The target is the DUF6916 domain-containing protein from Acidobacteriota bacterium.

Target sequence: MLDQLTIETFEPLVGTTFWLHTQDETGRRKIQLRLERAAKVMESEAAHLPRNPFSLYFLGPGSIYLEQKIYHLTQEDAFPEGLDIFLVPISKEANGYQYEAVFV

Starting nanobody, its residues numbered in order along the chain: QVQLVETGGGLVQPGGSLKLSCAASGSVSGIIRMGWYRQAPGKQRELVATMRGDIPFISEDSVKGRFTISRDNAKNTVYLQMNSLKPEDTAVYYCNAIVYDGPLTDYWGQGTQVTVSS

Computed backbone of the complex, before any changes:
Amino acid sequence: MLDQLTIETFEPLVGTTFWLHTQDETGRRKIQLRLERAAKVMESEAAHLPRNPFSLYFLGPGSIYLEQKIYHLTQEDAFPEGLDIFLVPISKEANGYQYEAVFV
Amino acid sequence: QVQLVETGGGLVQPGGSLKLSCAASGSVSGIIRMGWYRQAPGKQRELVATMRGDIPFISEDSVKGRFTISRDNAKNTVYLQMNSLKPEDTAVYYCNAIVYDGPLTDYWGQGTQVTVSS
């Protein structure tokens, strides 16, 4: 369950590929996201959060804008069945769009 | 439940400034992120700026340096200061909040129109 995961679950996965599963007018799509960073949210920044939260940062392709919502993501080794993760686009960079997922 | 109310939109000449406000009410203690999106006619709604705690993010290169997101100390209100406005900034600007209440849920305001025209 998402509420049982910790930052230590994801730290060894930094640098690996997650696959975002979605649908468009042509059918099912898989979008490649690279897990760039896992970081703790400092308590002063997370005054409204219930406990030791953390964030994951993903880099996706610059050709596809993913709006803020819950997406199904898989990772071949650790999460082959997937996780439903709330992604927020936070910047557009030269290499693509960056997204944040906050775990609370 | 969280309600979001945007104010500060209007008609402004190119080069002008506006400051948008979004006041949150209701179950506000669970808010973890607030931000601004905009939607021009015929286009998808797009992120402009977002704020997690005290950390701001500005999404688009075309608005970096011109727009600033901030909040008051109570964390119930976020602002979007828009300077050097251009006709391409014309859009409905929406406030969004992401709230933790068990699951993460997002809430949207009704939007406020910004029109940049001479």
């Amino acid at each position: 369950m998402l509420d049982q995961l910790t930052i230590e679950t994801f730290e060894p996965l930094v640098g690996t590929t997650f696959w975002l599963h979605t649908q468009d007018e042509t059918g099912r799509r898989k979008i490649q996201l690279r897990l760039e960073r896992a970081a703790k949210v400092m308590e002063s920044e997370a005054a409204h959060l219930p406990r030791n939260p953390f964030s994951l940062y993903f880099l996706g392709p610059g050709s596809i804008y993913l709006e803020q919502k819950i997406y199904h993501l898989t990772q071949e080794d650790a999460f082959p069945e997937g996780l439903d993760i709330f992604l927020v686009p936070i910047s557009k960079e030269a290499n693509g769009y960056q997204y944040e997922a906050v775990f609370v | 439940q969280v309600q979001l109310v945007e104010t500060g939109g209007g008609l402004v000449q190119p080069g002008g400034s506006l400051k948008l406000s979004c006041a949150a009410s209701g179950s506000v203690s669970g808010i973890i992120r607030m931000g601004w999106y905009r939607q021009a006619p015929g286009k998808q709604r797009e992120l402009v700026a977002t704020m997690r705690g005290d950390i701001p993010f500005i999404s688009e290169d075309s608005v970096k340096g011109r727009f600033t997101i901030s909040r008051d100390n109570a964390k119930n209100t976020v602002y979007l200061q828009m300077n050097s406005l251009k006709p391409e900034d014309t859009a409905v600007y929406y406030c969004n909040a992401i709230v933790y209440d068990g699951p993460l849920t997002d809430y949207w305001g009704q939007g406020t129109q910004v029109t940049v025209s001479s």

Structures and outcomes alike were computed: each effect is a structure prediction model's judgement of the interface, and no experiment has tested it.

## Step 1: I55V

The first substitution shortened a side chain in CDR2 of the nanobody. The I55V variant's predicted engagement with the target intensified relative to the starting design, and V55 was carried forward. In the start, I55 had packed against the target's E45; V55 kept no lasting contact, and the binder's I32 also let go of the target's L49. The contacts therefore do not account for the gain. At most, one may infer that a greasy side chain beside a charged glutamate had little to lose.

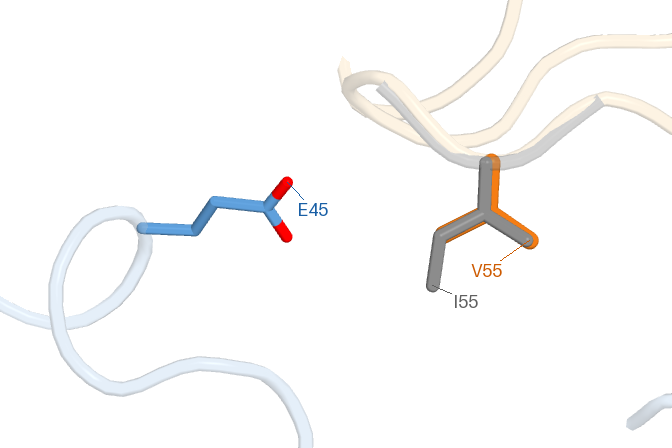
I55V in close-up, with the old side chain in gray, the new one in orange and the target's E45 in blue. Throughout, dashed lines are the polar contacts of just the one model drawn; the text goes by what most predictions agree on, which may be fewer bonds.

## Step 2: I32D

This substitution placed an acid in CDR1 of the binder. Adding I32D to the current lead was predicted to make binding much weaker, so I32 stayed. The isoleucine had rested on the target's V102, whereas the model found no dependable placement for D32. The likely reason is polarity: a charged carboxylate gains nothing from a valine surface and gives up its contact with water to sit there.

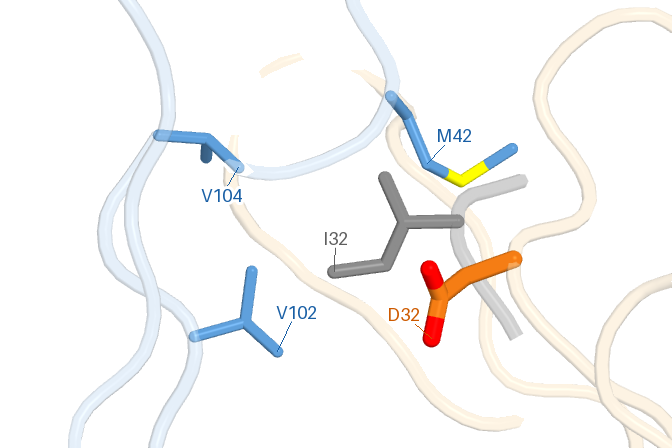
I32D beside the target's M42, V102 and V104.

## Step 3: R33Y

Here a tyrosine replaced an arginine, again in CDR1. The predicted change in binding for R33Y was a large increase, and Y33 joined V55 in the current lead. R33 had packed on the target's V88 and formed a salt bridge with its E100. Y33 kept the V88 contact, added V102, and met E100 through a hydrogen bond instead. Nearby, the binder's I32 and R52 both came to rest on the target's M42. Tyrosine probably suited this spot because it pairs a broad aromatic ring, for the valines, with a polar hydroxyl, for the glutamate.

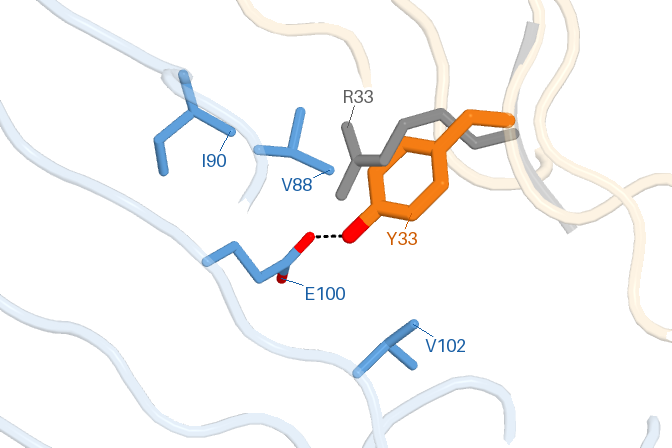
R33Y with the target's V88, I90, E100 and V102.

## Step 4: I98T

The next substitution fell in CDR3, exchanging a hydrophobic side chain for a smaller, more polar one. With I98T, the complex was predicted to form far less readily than with the current lead, and I98 was retained. The isoleucine had packed on the target's Q68 and F86. T98 still touched F86 but met Q68 through a hydrogen bond rather than by packing. The new bond evidently did not compensate, perhaps because threonine offers less hydrophobic surface.

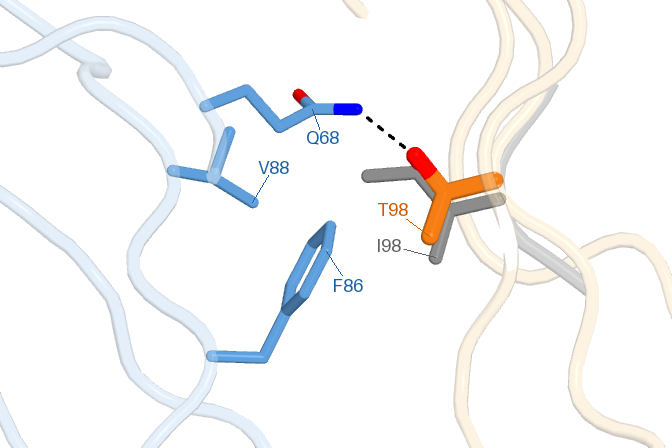
I98T facing the target's Q68, F86 and V88.

## Step 5: Y100W

Another CDR3 residue was exchanged, one large aromatic for another. Y100W, set against the target, had no appreciable predicted effect, and Y100 was kept. Both side chains packed on the target's P50 and V104. The simplest inference is that either ring can cover this small hydrophobic patch, and that the tryptophan's extra size found nothing more to hold.

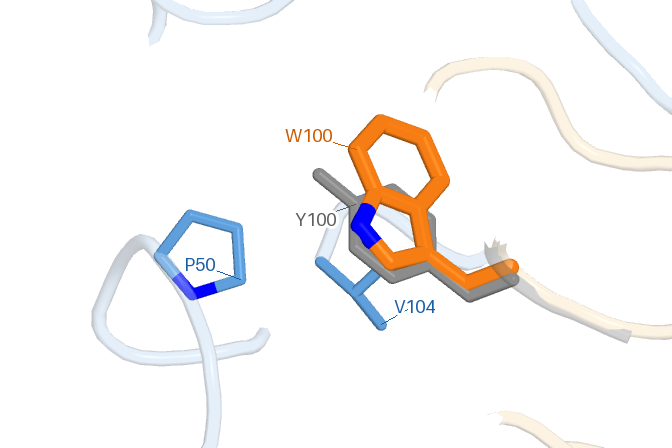
Y100W over the target's P50 and V104.

## Step 6: V55G

This step returned to the CDR2 position altered in step 1 and removed its side chain altogether. Following V55G, the target was predicted to be bound far worse than by the current lead, so V55 stayed. V55 had no lasting contact to lose, yet with G55 the model no longer settled on a reliable arrangement. Direct contacts cannot explain this. Glycine does make a backbone more flexible, and a less ordered loop is one possible cause.

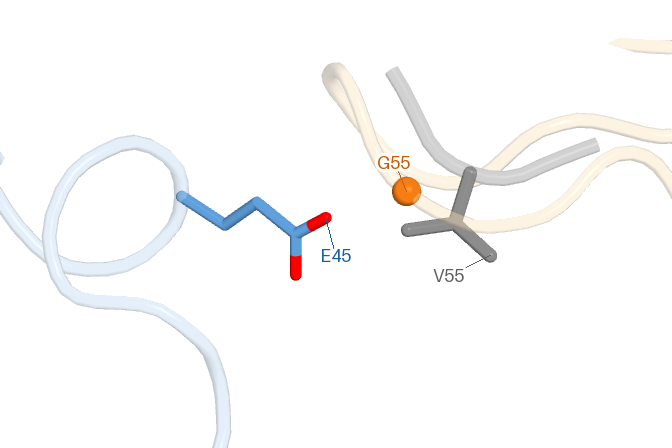
V55G near the target's E45.

## Step 7: L104F

In CDR3, a phenylalanine took the place of a leucine. The L104F variant's predicted engagement with the target remained steady, and L104 was kept. Both side chains packed on the target's F86. Around them, the binder's I98 gained V88, while Y100 lost P50 and D106 lost F86. These small exchanges may simply have offset one another, leaving the aromatic ring with no net advantage over the leucine.

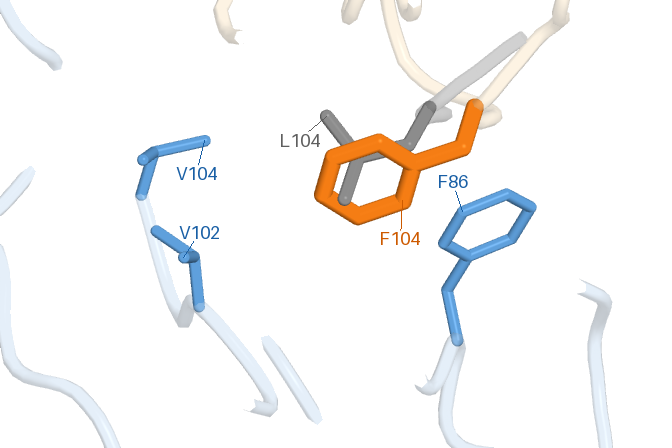
L104F with the target's F86, V102 and V104.

## Step 8: S59T

This substitution added one methyl group at the end of CDR2. Adding S59T was predicted to make binding no different, and S59 remained. S59 had joined the target's K92 backbone to backbone; T59 was seen instead packing on I90 and S91. The added methyl plausibly supplied the new packing, at about the value of the hydrogen bond no longer seen.

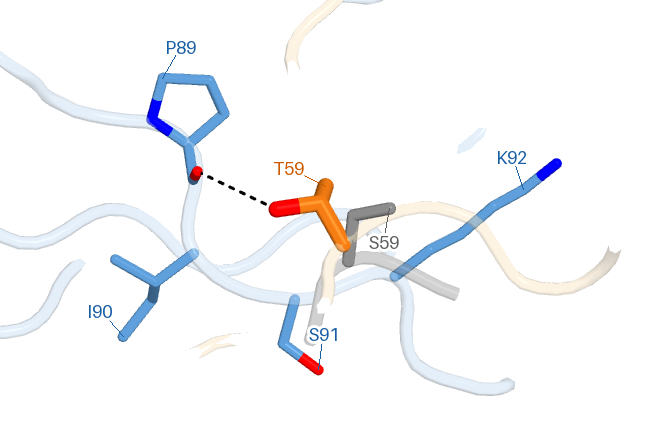
S59T along the target's P89, I90, S91 and K92.

## Step 9: N96T

An asparagine in CDR3 gave way to threonine. The predicted change in binding for N96T was an increase, plain though not large, and T96 was carried forward with V55 and Y33. Both N96 and T96 formed a hydrogen bond to the target's Q68, so the local contact hardly changed. The differences lay in the binder's neighboring residues: Y37 packed on E67 and bonded to the backbone of Q68, R45 formed a salt bridge with E67, and D106 gave up its hydrogen bond to Q68. The gain may rest on these neighbors, though how T96 brought them in is not evident.

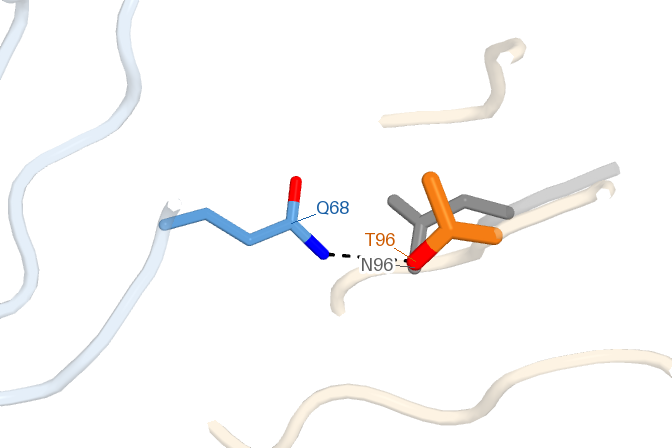
N96T at the target's Q68.

## Step 10: Y100F

At CDR3 position 100, this substitution removed only the tyrosine's hydroxyl. With Y100F, the complex was predicted to form as readily as with the current lead, and Y100 stayed. Y100 packed on the target's V104; F100 packed on V104 and P50. Like the tryptophan of step 5, the phenylalanine kept an aromatic face on this patch, which suggests that the ring matters more here than the hydroxyl.

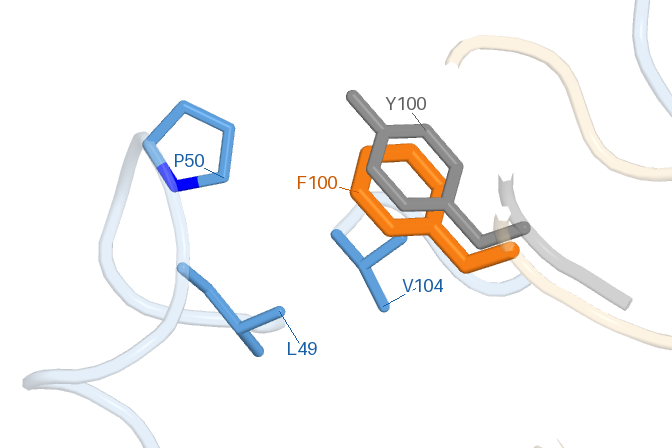
Y100F against the target's L49, P50 and V104.

## Step 11: Y33L

The CDR1 tyrosine gained in step 3 was now exchanged for leucine. Y33L, set against the target, was strongly unfavorable by prediction, and Y33 was retained. Y33 had packed on the target's V88 and V102 while hydrogen bonding to E100; with L33 the model offered no trustworthy placement. Leucine is hydrophobic enough for valines, but its side chain cannot form a hydrogen bond, which probably left E100 unanswered.

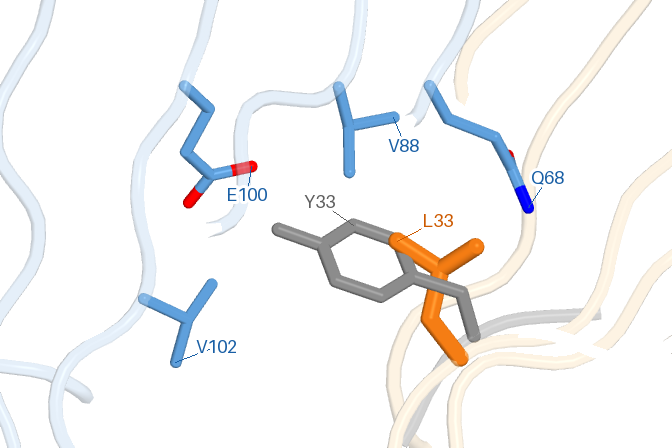
Y33L among the target's Q68, V88, E100 and V102.

## Step 12: R52I

In CDR2, a charged arginine was replaced by a hydrophobic isoleucine. Following R52I, the target was predicted to be bound far worse than by the current lead, and R52 stayed. R52 had packed on the target's V41 and E100 and formed a salt bridge with E100. I52 had no dependable placement. Isoleucine carries no charge, so the likeliest loss is the partner for that glutamate.

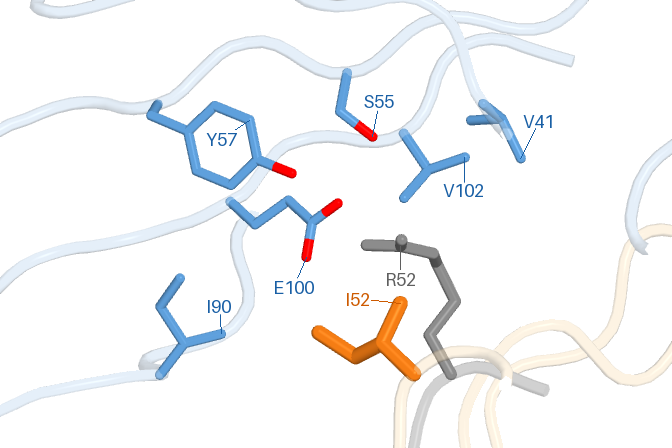
R52I by the target's V41, S55, Y57, I90, E100 and V102.

## Step 13: I98L

This step tried leucine, an isomer of isoleucine, at CDR3 position 98. The I98L variant's predicted engagement with the target faded markedly, and I98 was kept. By now I98 packed on the target's Q68, F86 and V88; L98 held only F86. The binder's Y37 and W108 also came away from E67. As the two side chains are equally greasy, the difference probably lies in shape.

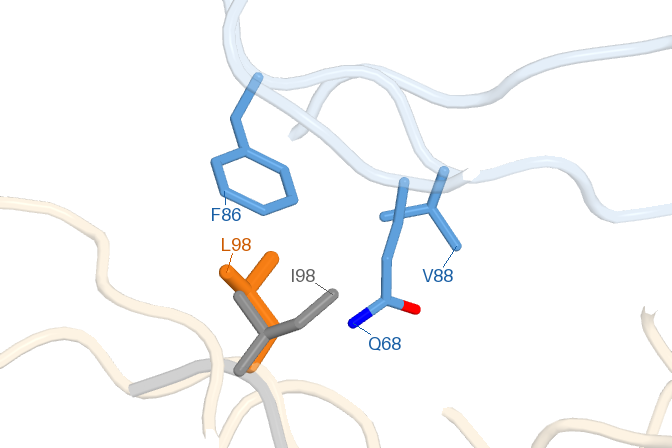
I98L with the target's Q68, F86 and V88.

## Step 14: I32M

A longer, more flexible hydrophobic side chain was placed at CDR1 position 32. Adding I32M was predicted to make binding weaker, though not drastically, and I32 remained. I32 had only grazed the target's V102 and V104, while M32 packed on both. Elsewhere, the binder's R52 lost V41 and W108 lost E67. Closer local packing thus did not bring a better result, possibly because those neighboring contacts were worth more.

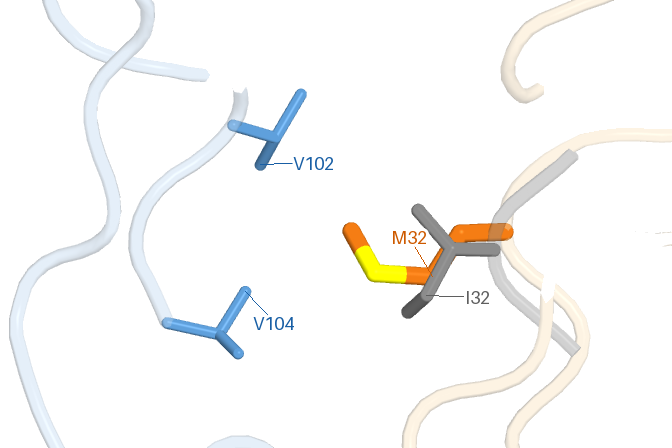
I32M beside the target's V102 and V104.

## Step 15: R52H

Histidine now replaced the CDR2 arginine. The predicted change in binding for R52H was a large decrease, and R52 was retained. H52 kept a hydrogen bond to the target's E100 but lost the salt bridge and the packing on V41 and E100. The binder's L47 gained Y65, while Y37 lost a hydrogen bond to Q68 and W108 lost E67. Histidine is shorter than arginine and often uncharged, so it was probably a weaker partner for the glutamate.

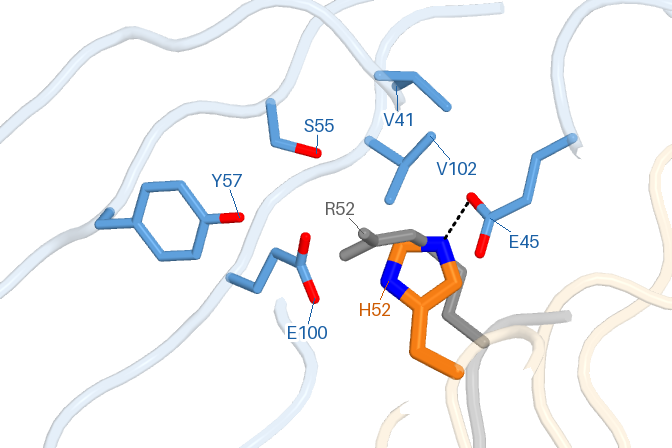
R52H near the target's V41, E45, S55, Y57, E100 and V102.

## Step 16: R52D

The same position then received an acid. With R52D, the complex was predicted to form far less readily than with the current lead, so R52 stayed. The arginine's packing and salt bridge gave way to no reliable placement at all. Aspartate carries the same negative charge as the target's E100, and repulsion is the natural inference.

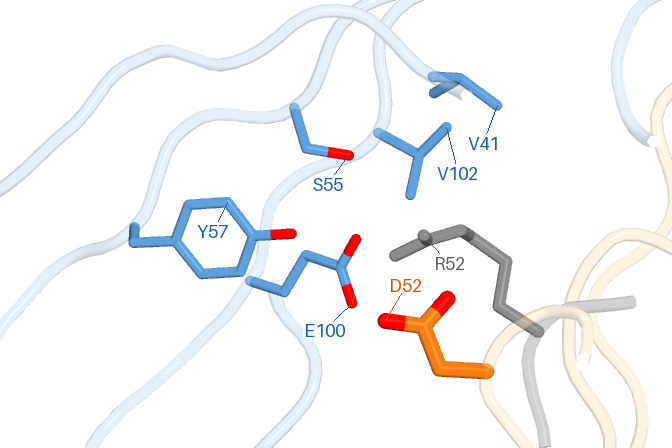
R52D facing the target's V41, S55, Y57, E100 and V102.

## Step 17: R52Y

Tyrosine, the residue carried forward at position 33, was tried at position 52. R52Y, set against the target, was strongly unfavorable by prediction, and R52 was kept. Y52 could not be placed with confidence where R52 had packed on V41 and E100 and bridged to E100. Tyrosine can hydrogen bond but has no positive charge, which may be what this position lacked.

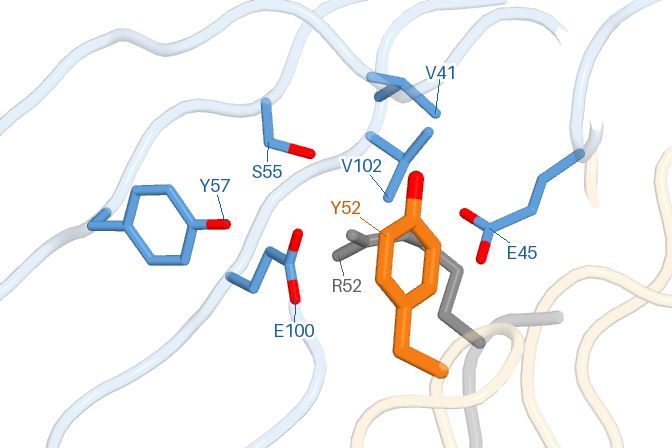
R52Y with the target's V41, E45, S55, Y57, E100 and V102.

## The resulting design

The overall best was the lead from step 9, carrying I55V, R33Y and N96T, and it was predicted to bind far better than the start.

Final nanobody: QVQLVETGGGLVQPGGSLKLSCAASGSVSGIIYMGWYRQAPGKQRELVATMRGDVPFISEDSVKGRFTISRDNAKNTVYLQMNSLKPEDTAVYYCTAIVYDGPLTDYWGQGTQVTVSS

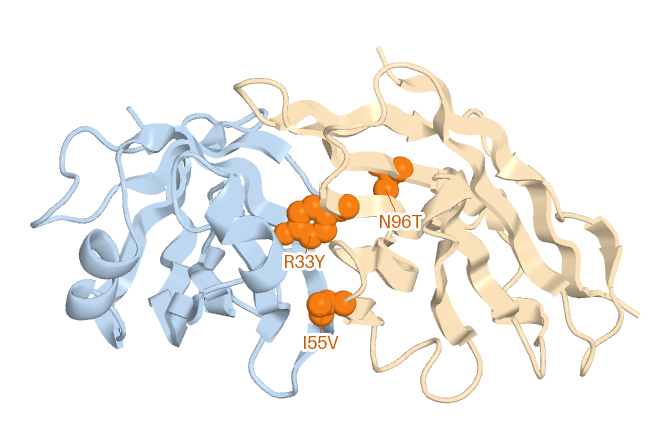
The whole final complex, with the target in pale blue, the binder in pale orange and the changed side chains as orange spheres.

## What this target wants from a binder

The predictions favor a binder that answers the target's E100 from two sides. At position 52, arginine outdid isoleucine, histidine, aspartate and tyrosine, which points to a long, positively charged side chain. At position 33, tyrosine outdid both arginine and leucine, which points to an aromatic ring for V88 and V102 with a polar group for E100.

Position 98 wants isoleucine itself, set among Q68, F86 and V88; neither a smaller polar residue nor leucine served. Position 100 wants an aromatic ring near P50 and V104, though which ring seems not to matter. Position 104 needs a hydrophobic side chain on F86, leucine or phenylalanine alike. Position 32 is best left as isoleucine, and an acid there is especially to be avoided.

Threonine is favored at position 96, near Q68 and E67, and valine at position 55, but the contacts explain neither preference fully. Position 59 tolerates serine or threonine. Above all, the predictions advise against negative charge near E100, and against assuming that an added contact means a better binder.